Antibody variants against a Rhizobiaceae lysozyme inhibitor

The target was the membrane-bound lysozyme inhibitor of c-type lysozyme from Rhizobiaceae, a member of a family that protects the bacterial cell wall from digestion. The site was a patch of beta strands and adjoining loops, and the binder was an antibody Fv.

Target sequence: MSRTKNGMPALAGAVFLMSLTPAFAEDKTGVIYRCDDGKGVTASFLTASNEVLLTTDGQSFRLPQGLSGSGARYTDGSVLFWIKGNDAQLEAPGRSTSCHVQ

Starting Fv: VH: QVQLVQSGAEVKKPGASVKVSCKASGYTFTGYTINWMRQAPGQGLEWMGWIDTEYGDTTYADKFQGRVTFTLDTSISTAYMELSRLRSDDTAVYYCARQGGGGDTVAGFDIWGQGTLVTVSS VL: DVVMTQSPLSLPVTLGQPASISCRSSQSLESSDSENDLHWYLQKPGQSPQLLIYEASNRFSGVPDRFSGSGSGTDFTLKISRVEAEDVGVYYCMQEDFKTYTFGQGTKLEIK

Predicted starting complex, target first:
């Protein structure tokens, strides 16, 4: 397994990053998703550690990047946040929903 | 050499279970997911599901939910597929295949096992 | 659920002539990066499937350049510029839809 996994798809460069990394491998903070279950998700992508920090439904999760064939899949084995472009899938105990970047 | 080697052919009766192994060599096992497919005689490929080799999470195709279980033994770089309550229409060649976990890895299933024939007959 | 429809299902081709195989999805694969969702495989007689094209148009390592893939949205095409005897087999497209995968029904290519 690689020690470092790919960060956000499409090399999104919406946040700050040092020039020693891929051109747009800065953290992308405060990305807002609208989900089909009527709840929102705010995601901050931490490229240095290949993690996402989610805030949703009054809870916060810190998820490392896991394996995927496409997009970026973040999971701790219990909570899953999988992004592909502007689309995402969120799964947590008692919750399974599709989301889209607002 | 990167390869997936599957266990040998099996003959089962209806109602039994079968467990097929898929042993990886030549690459970092936990860097790739393992997908399972089957192919009935003269038919096309059918995806059964996959397992995350890092965390052990599974996704099963709806058709197999409740009958199939994927497991791992990472100490020997091996994945397993167990299919229960076998029926005659479960007769097929079963394949494992890897998929890259992101980064510079190739999308799609780049390495496949040789296949395991499972015959279900009374 | 996504349904992948291939045409033709049987494709007899004269050696040295071009071949074209179509794959159509029941739902658009065009999200922000939809081309990343479609892959092509060849299963030669008696063998396991092998990857030909990933993400609609990228040739896998070792695949001859006479193979090319194209398409977007619901319609995808695999082309062989000049068919050789070693190209005989069944061609499958496969769609990736987040957590699930769906194969087309296959196209059997044979030399006539």
């Amino acid at each position: 397994m690689s020690r470092t996994k790919n960060g956000m798809p499409a090399l999104a460069g919406a946040v700050f990053l040092m020039s020693l990394t891929p051109a747009f491998a800065e953290d992308k903070t405060g990305v807002i998703y609208r989900c089909d279950d009527g709840k929102g998700v705010t995601a901050s992508f931490l490229t240095a550690s290949n993690e996402v920090l989610l805030t949703t439904d009054g809870q916060s999760f810190r998820l490392p990047q896991g394996l995927s064939g496409s997009g970026a899949r973040y999971t701790d084995g219990s909570v899953l946040f999988w992004i592909k472009g502007n689309d995402a899938q969120l799964e947590a105990p008692g919750r399974s929903t599709s989301c889209h970047v607002q | 050499q990167v390869q997936l080697v599957q266990s040998g052919a099996e003959v089962k009766k209806p109602g039994a279970s079968v467990k097929v192994s898929c042993k990886a060599s030549g690459y970092t096992f936990t860097g790739y997911t393992i997908n399972w497919m089957r192919q009935a005689p003269g038919q096309g490929l059918e995806w059964m599901g996959w397992i995350d080799t890092e965390y052990g999470d599974t996704t099963y195709a709806d058709k197999f939910q409740g009958r199939v279980t994927f497991t791992l033994d990472t100490s020997i770089s091996t994945a397993y597929m167990e299919l229960s309550r076998l029926r005659s229409d479960d007769t097929a060649v079963y394949y494992c295949a890897r998929q890259g976990g992101g980064g510079d890895t190739v999308a799609g299933f780049d390495i496949w096992g040789q296949g395991t024939l499972v015959t279900v007959s009374s | 659920d996504v349904v992948m429809t291939q045409s033709p299902l049987s494709l007899p081709v004269t050696l040295g002539q071009p071949a074209s195989i179509s794959c159509r999805s029941s739902q658009s694969l065009e999200s922000s990066d939809s081309e990343n969702d479609l892959h092509w495989y060849l299963q030669k007689p008696g063998q396991s499937p092998q990857l030909l094209i990933y993400e609609a148009s990228n040739r896998f390592s070792g695949v001859p350049d006479r193979f090319s893939g194209s398409g977007s949205g619901t319609d995808f095409t695999l082309k062989i510029s000049r068919v050789e005897a070693e190209d005989v087999g069944v061609y499958y497209c496969m769609q990736e839809d987040f957590k699930t995968y769906t194969f087309g029904q296959g196209t059997k290519l044979e030399i006539k």

The site took in target P64 through S70, mostly loop, the strand residues R73 and T75, and much of the stretch from W82 to E91. Antibody residues are marked heavy or light, and numbering runs sequentially along each chain. Nothing was measured at the bench; every structure and every effect on binding was computed.

The first mutant was heavy D52Q, which I read as a predicted loss for binding. It replaced a CDR-H2 carboxylate with a longer, neutral amide, so charge or reach may have mattered. Neither it nor the starting Fv could be placed reliably on the target, leaving no contacts to compare.

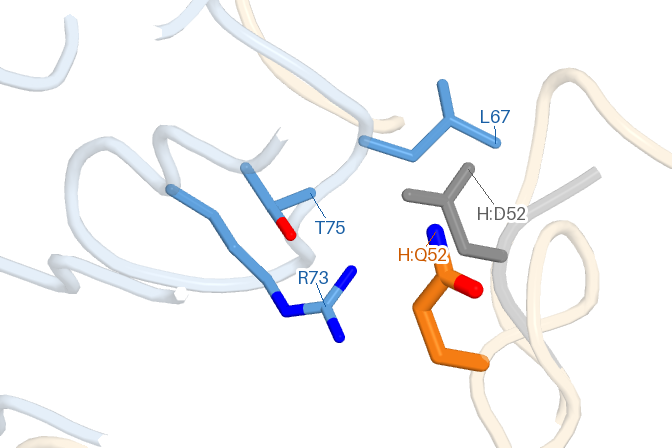
Heavy D52Q near target L67, R73 and T75, with the old side chain gray, the new one orange and target residues blue. Each close-up shows one of several predicted models, with close polar atoms joined by dashes; the description keeps to bonds found in a majority of the models.

Between the start and heavy Y32R/G100P, the better predicted binder was the start. A CDR-H1 aromatic became a cation, and a flexible CDR-H3 glycine became proline. The proline may have restricted the loop, but the binding geometry remained uncertain and either change could have been responsible.

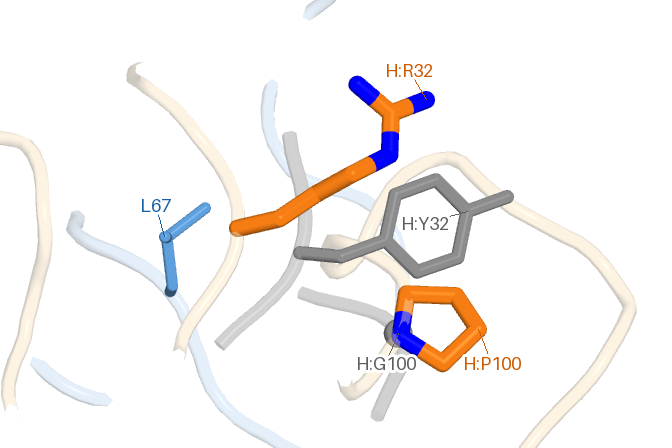
Heavy Y32R/G100P with target L67.

The calculation placed heavy Y32R/D104E below the start. The CDR-H3 change merely lengthened an acid by one methylene. That made the arginine, shared with the previous mutant, my main suspect, although it was never tried alone and there was no dependable complex to inspect.

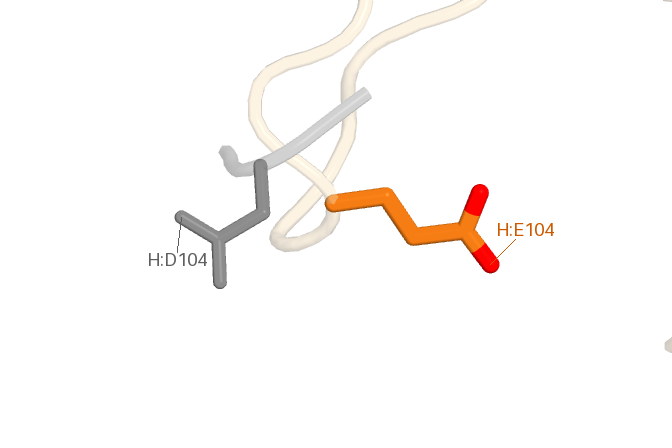
Heavy D104E, with no target residue near enough to be drawn.

Relative to the start, heavy D57S/G101L seemed to disfavor complex formation in the model. It removed a negative charge from CDR-H2 and added hydrophobic bulk to CDR-H3. With the antibody's orientation still unsettled, contacts could not explain the result.

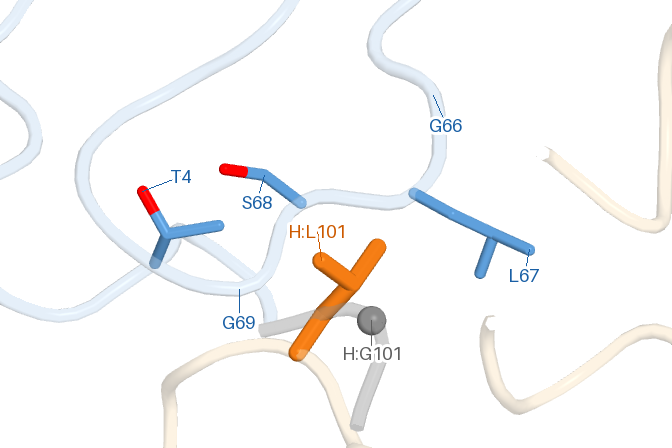
Heavy G101L beside target T4 and G66 through G69.

With heavy T53M/light S31K in place, predicted binding was weaker than for the start. Small hydroxyl side chains in CDR-H2 and CDR-L1 gave way to long, flexible ones. These generally cost more entropy to immobilize, but I had no trustworthy interface against which to check that idea.

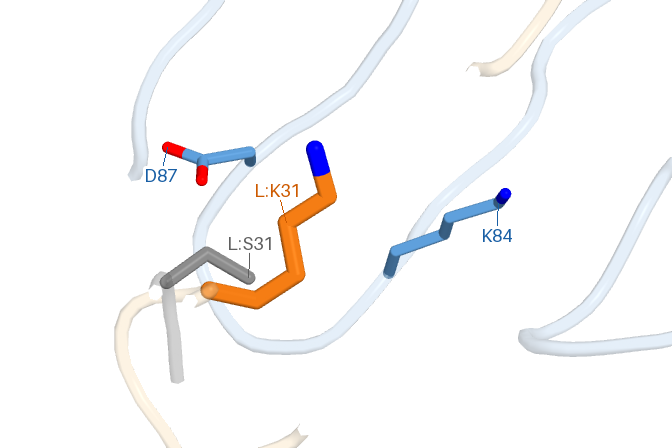
Light S31K with target K84 and D87.

I took light S31R/F98P as a loss for predicted binding. It put another cation at light position 31 and replaced a CDR-L3 aromatic with proline, which constrains the backbone. Again no clear binding mode emerged, and the start remained the best design so far.

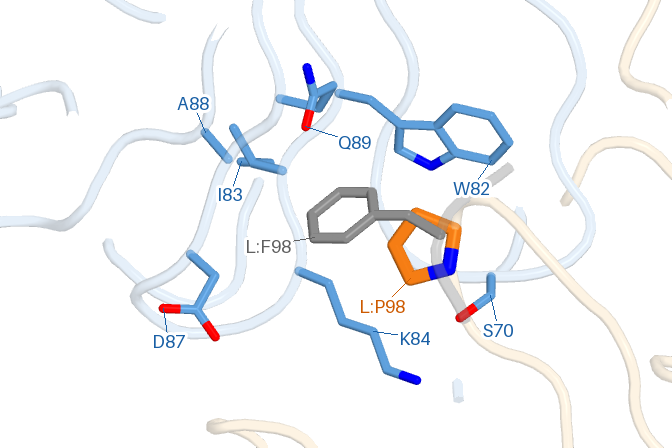
Light F98P among target S70, W82, K84, A88 and Q89.

Of the start and heavy T33L/E54K, the mutant was predicted to bind better. The complex now had a well-defined arrangement. Heavy L33 in CDR-H1 lay against target L67 and S68, while heavy K54 in CDR-H2 also rested on target L67. Leucine offers more nonpolar surface than threonine, and lysine has a longer aliphatic stem than glutamate, so together they plausibly covered that loop leucine better. The charge reversal may also have helped, and I could not divide the credit. Both changes were carried forward.

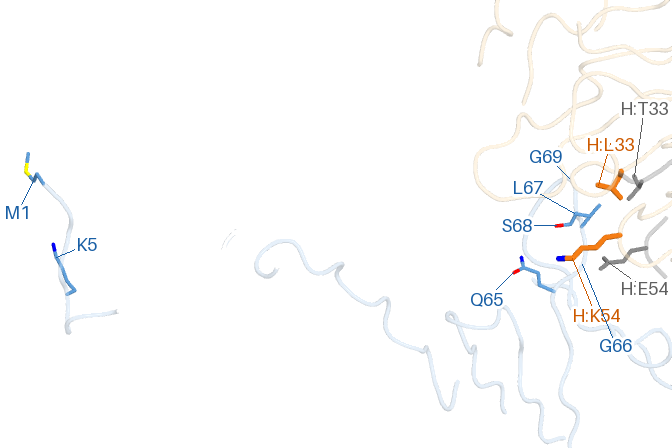
Heavy T33L/E54K around target Q65 through G69.

Heavy D52R/light F98Y was computed to fall far below the best design so far. In the parent, heavy D52 sat against target L67 and R73, hydrogen bonding to the backbone of the former and forming a salt bridge with the latter. Light F98 lay against target W82, K84, A88 and Q89, with a hydrogen bond from its backbone to that lysine. The mutant could no longer be positioned with confidence. An arginine facing target R73 seemed the likeliest cause, though the added tyrosine hydroxyl could have contributed.

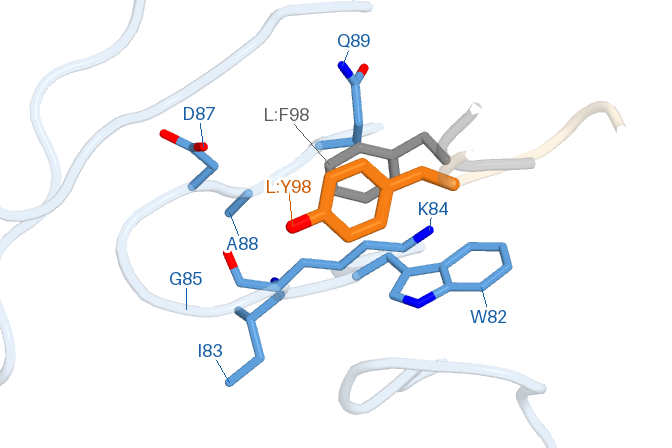
Light F98Y laid onto the earlier design's pose, with target W82, K84, A88 and Q89.

Compared with the best design so far, heavy D57T/light F98L was predicted to disfavor the complex. The salt bridge from heavy D57 to target R73 became a hydrogen bond from threonine. Light L98 reached only target W82, and the hydrogen bond between light E96 and target S70 disappeared. Either the lost charge pairing or the reduced packing could have accounted for the decline.

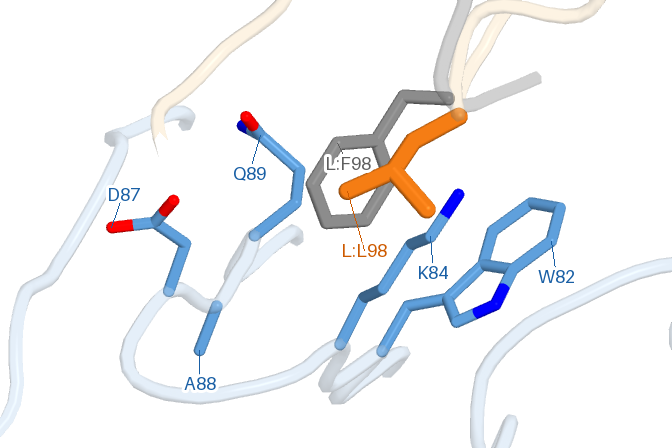
Light F98L with target W82, K84, D87, A88 and Q89.

With heavy D52Y/D57W, modelled binding was far weaker than for the best design so far. Both acids that had paired with target R73 became large aromatics, and the defined binding mode was lost. Aromatic rings can stack on arginine, but here they apparently could not stand in for compact carboxylates.

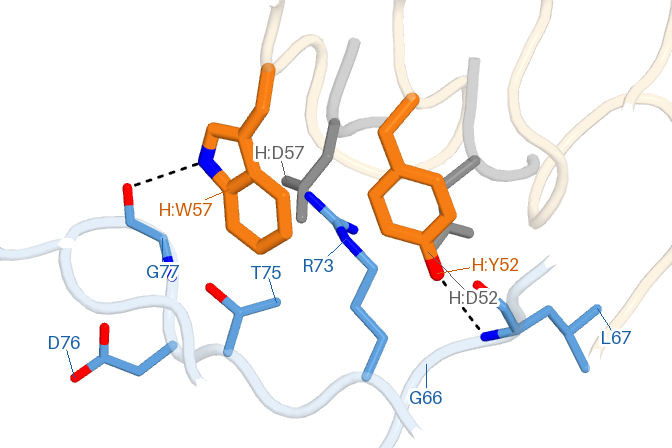
Heavy D52Y/D57W near target G66, L67, R73 and T75.

As I saw it, light F98Q was a non-event for predicted binding. Glutamine held none of the phenylalanine's contacts around target W82 and K84, and light E96 lost its hydrogen bond to target S70, while light S31 came to rest against target K84. Either that new contact compensated or the ring contributed less than its footprint suggested. This shifted my suspicion in the earlier pairs toward heavy D52R and heavy D57T, without proving the case. The change was not kept.

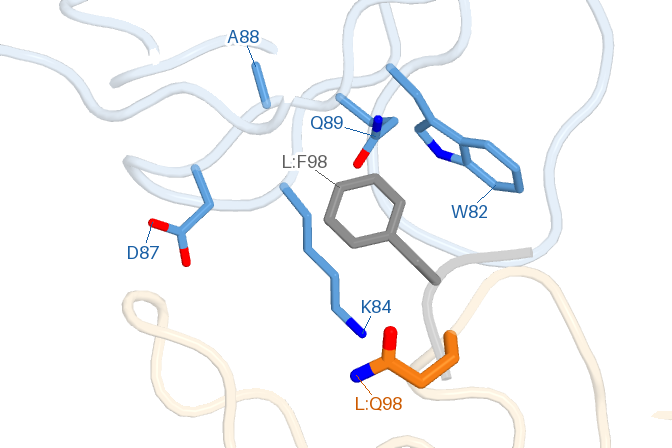
Light F98Q beside target W82, K84, D87, A88 and Q89.

Between heavy Y55L and the best design so far, the mutant was by far the better predicted binder. Both side chains at this CDR-H2 position leaned on target G66. With leucine, however, heavy K54 gained a hydrogen bond to the backbone of target Q65, and light S32 gained one to target D87. Glycine leaves the main chain exposed, and I inferred that the smaller leucine fitted against it more easily, letting the antibody settle. The change was carried forward.

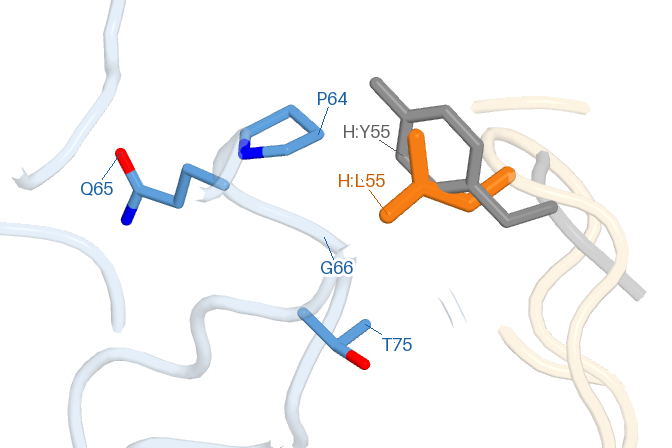
Heavy Y55L with target P64, Q65, G66 and T75.

The prediction put heavy D52Y/G100Q far below the best design so far. It removed the carboxylate that linked target R73 and the backbone of target L67, and added a side chain where heavy G100 had just grazed target S68 and G69. No reliable arrangement survived. Crowding at the glycine was possible, but the result also matched every earlier replacement of heavy D52.

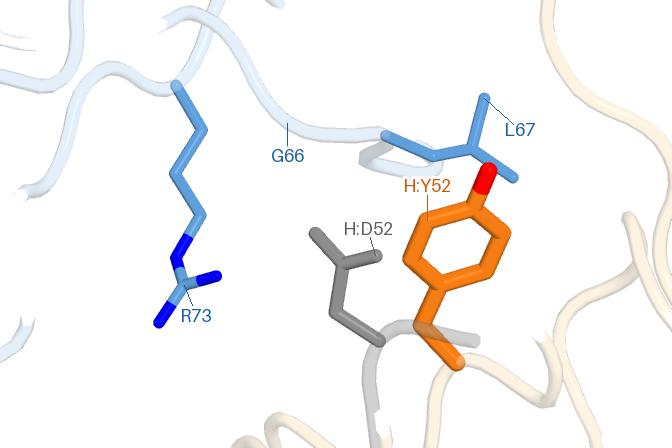
Heavy D52Y with target G66, L67 and R73.

Relative to the best design so far, heavy T105Q/light E35R appeared to favor complex formation in the model. Heavy position 105 in CDR-H3 made no persistent contact before or after. Light E35 in CDR-L1 had only brushed target R3, and its replacement found no steady partner. Elsewhere, light D37 took over from light E96 in hydrogen bonding to target S70. The main-chain hydrogen bond between heavy G101 and target S68 was lost, as was the bond from light S32 to target D87. These contacts did not explain the gain. Both changes were kept.

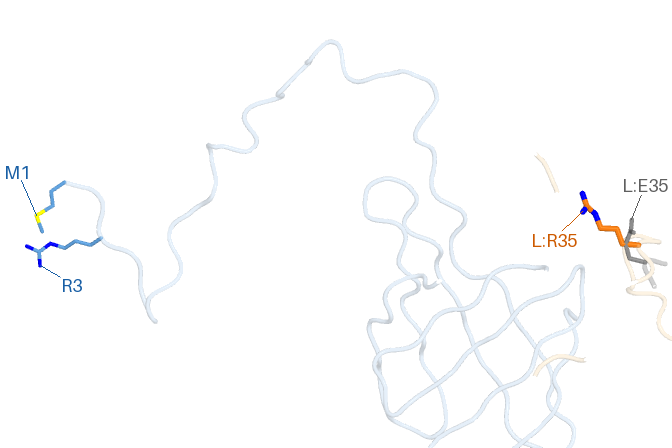
Light E35R with target M1 and R3.

With heavy Y32T in place, binding was expected to be weaker than for the best design so far. Tyrosine and threonine each made only glancing contact with target L67. The backbone of light S32 even gained a hydrogen bond to target D87, and light E96 regained its bond to target S70, so the contacts gave no reason for the loss. Perhaps the ring supported the shape of CDR-H1, which would also fit both mutants containing heavy Y32R. The tyrosine stayed.

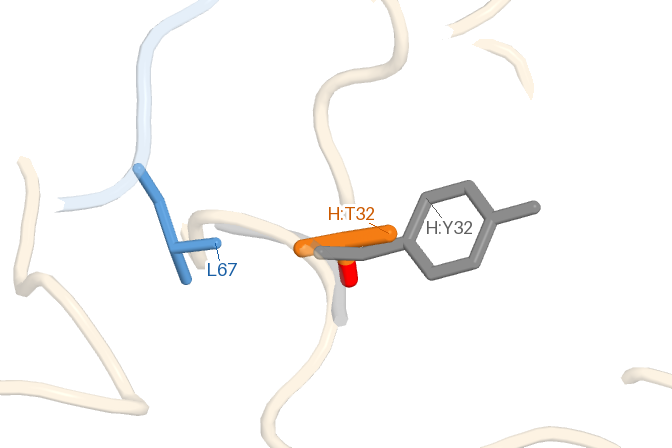
Heavy Y32T beside target L67.

The best design overall carried heavy T33L/E54K/Y55L/T105Q and light E35R. It was predicted to bind far better than the start, through a confidently modelled interface.

Final Fv: VH: QVQLVQSGAEVKKPGASVKVSCKASGYTFTGYLINWMRQAPGQGLEWMGWIDTKLGDTTYADKFQGRVTFTLDTSISTAYMELSRLRSDDTAVYYCARQGGGGDQVAGFDIWGQGTLVTVSS VL: DVVMTQSPLSLPVTLGQPASISCRSSQSLESSDSRNDLHWYLQKPGQSPQLLIYEASNRFSGVPDRFSGSGSGTDFTLKISRVEAEDVGVYYCMQEDFKTYTFGQGTKLEIK

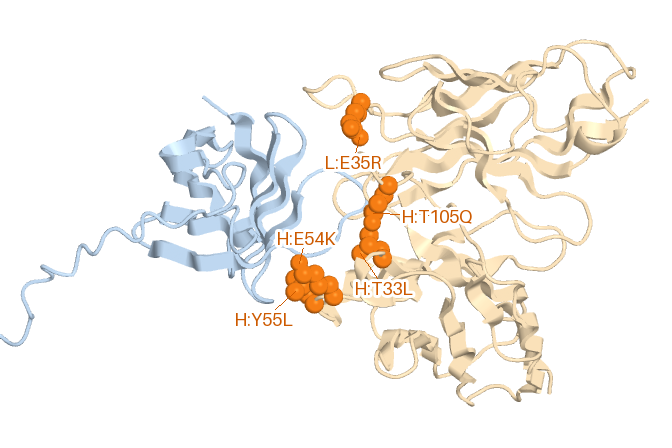
The whole final complex, with the target pale blue, the binder pale orange and side chains that differ from the start as orange spheres.

Taken together, the predictions favored aliphatic surface against the target's Q65 to G69 loop and acids beside target R73. Heavy L33 covered target L67 and S68, heavy L55 met target G66, and heavy K54 lay along target L67 while bonding to the backbone of target Q65. Heavy D52 and D57 both formed salt bridges with target R73, the former also holding the backbone of target L67. Heavy W50, against target R73 and W82, and heavy Q99, against target G69, completed this side but were never varied.

On the light side, light D37 engaged target S70 and K84, light S32 and D33 met target N86 and G85 respectively, and light K99 lay against target E91, though no alternatives were tried. Light F98 covered the patch around target W82, yet glutamine was tolerated there. The predictions argued against replacing the two CDR-H2 aspartates, especially with bulky or positive residues, and against giving up the tyrosine at heavy position 32. On the weaker evidence of paired changes, they also favored keeping glycine at heavy positions 100 and 101 and avoiding a long cation at light position 31.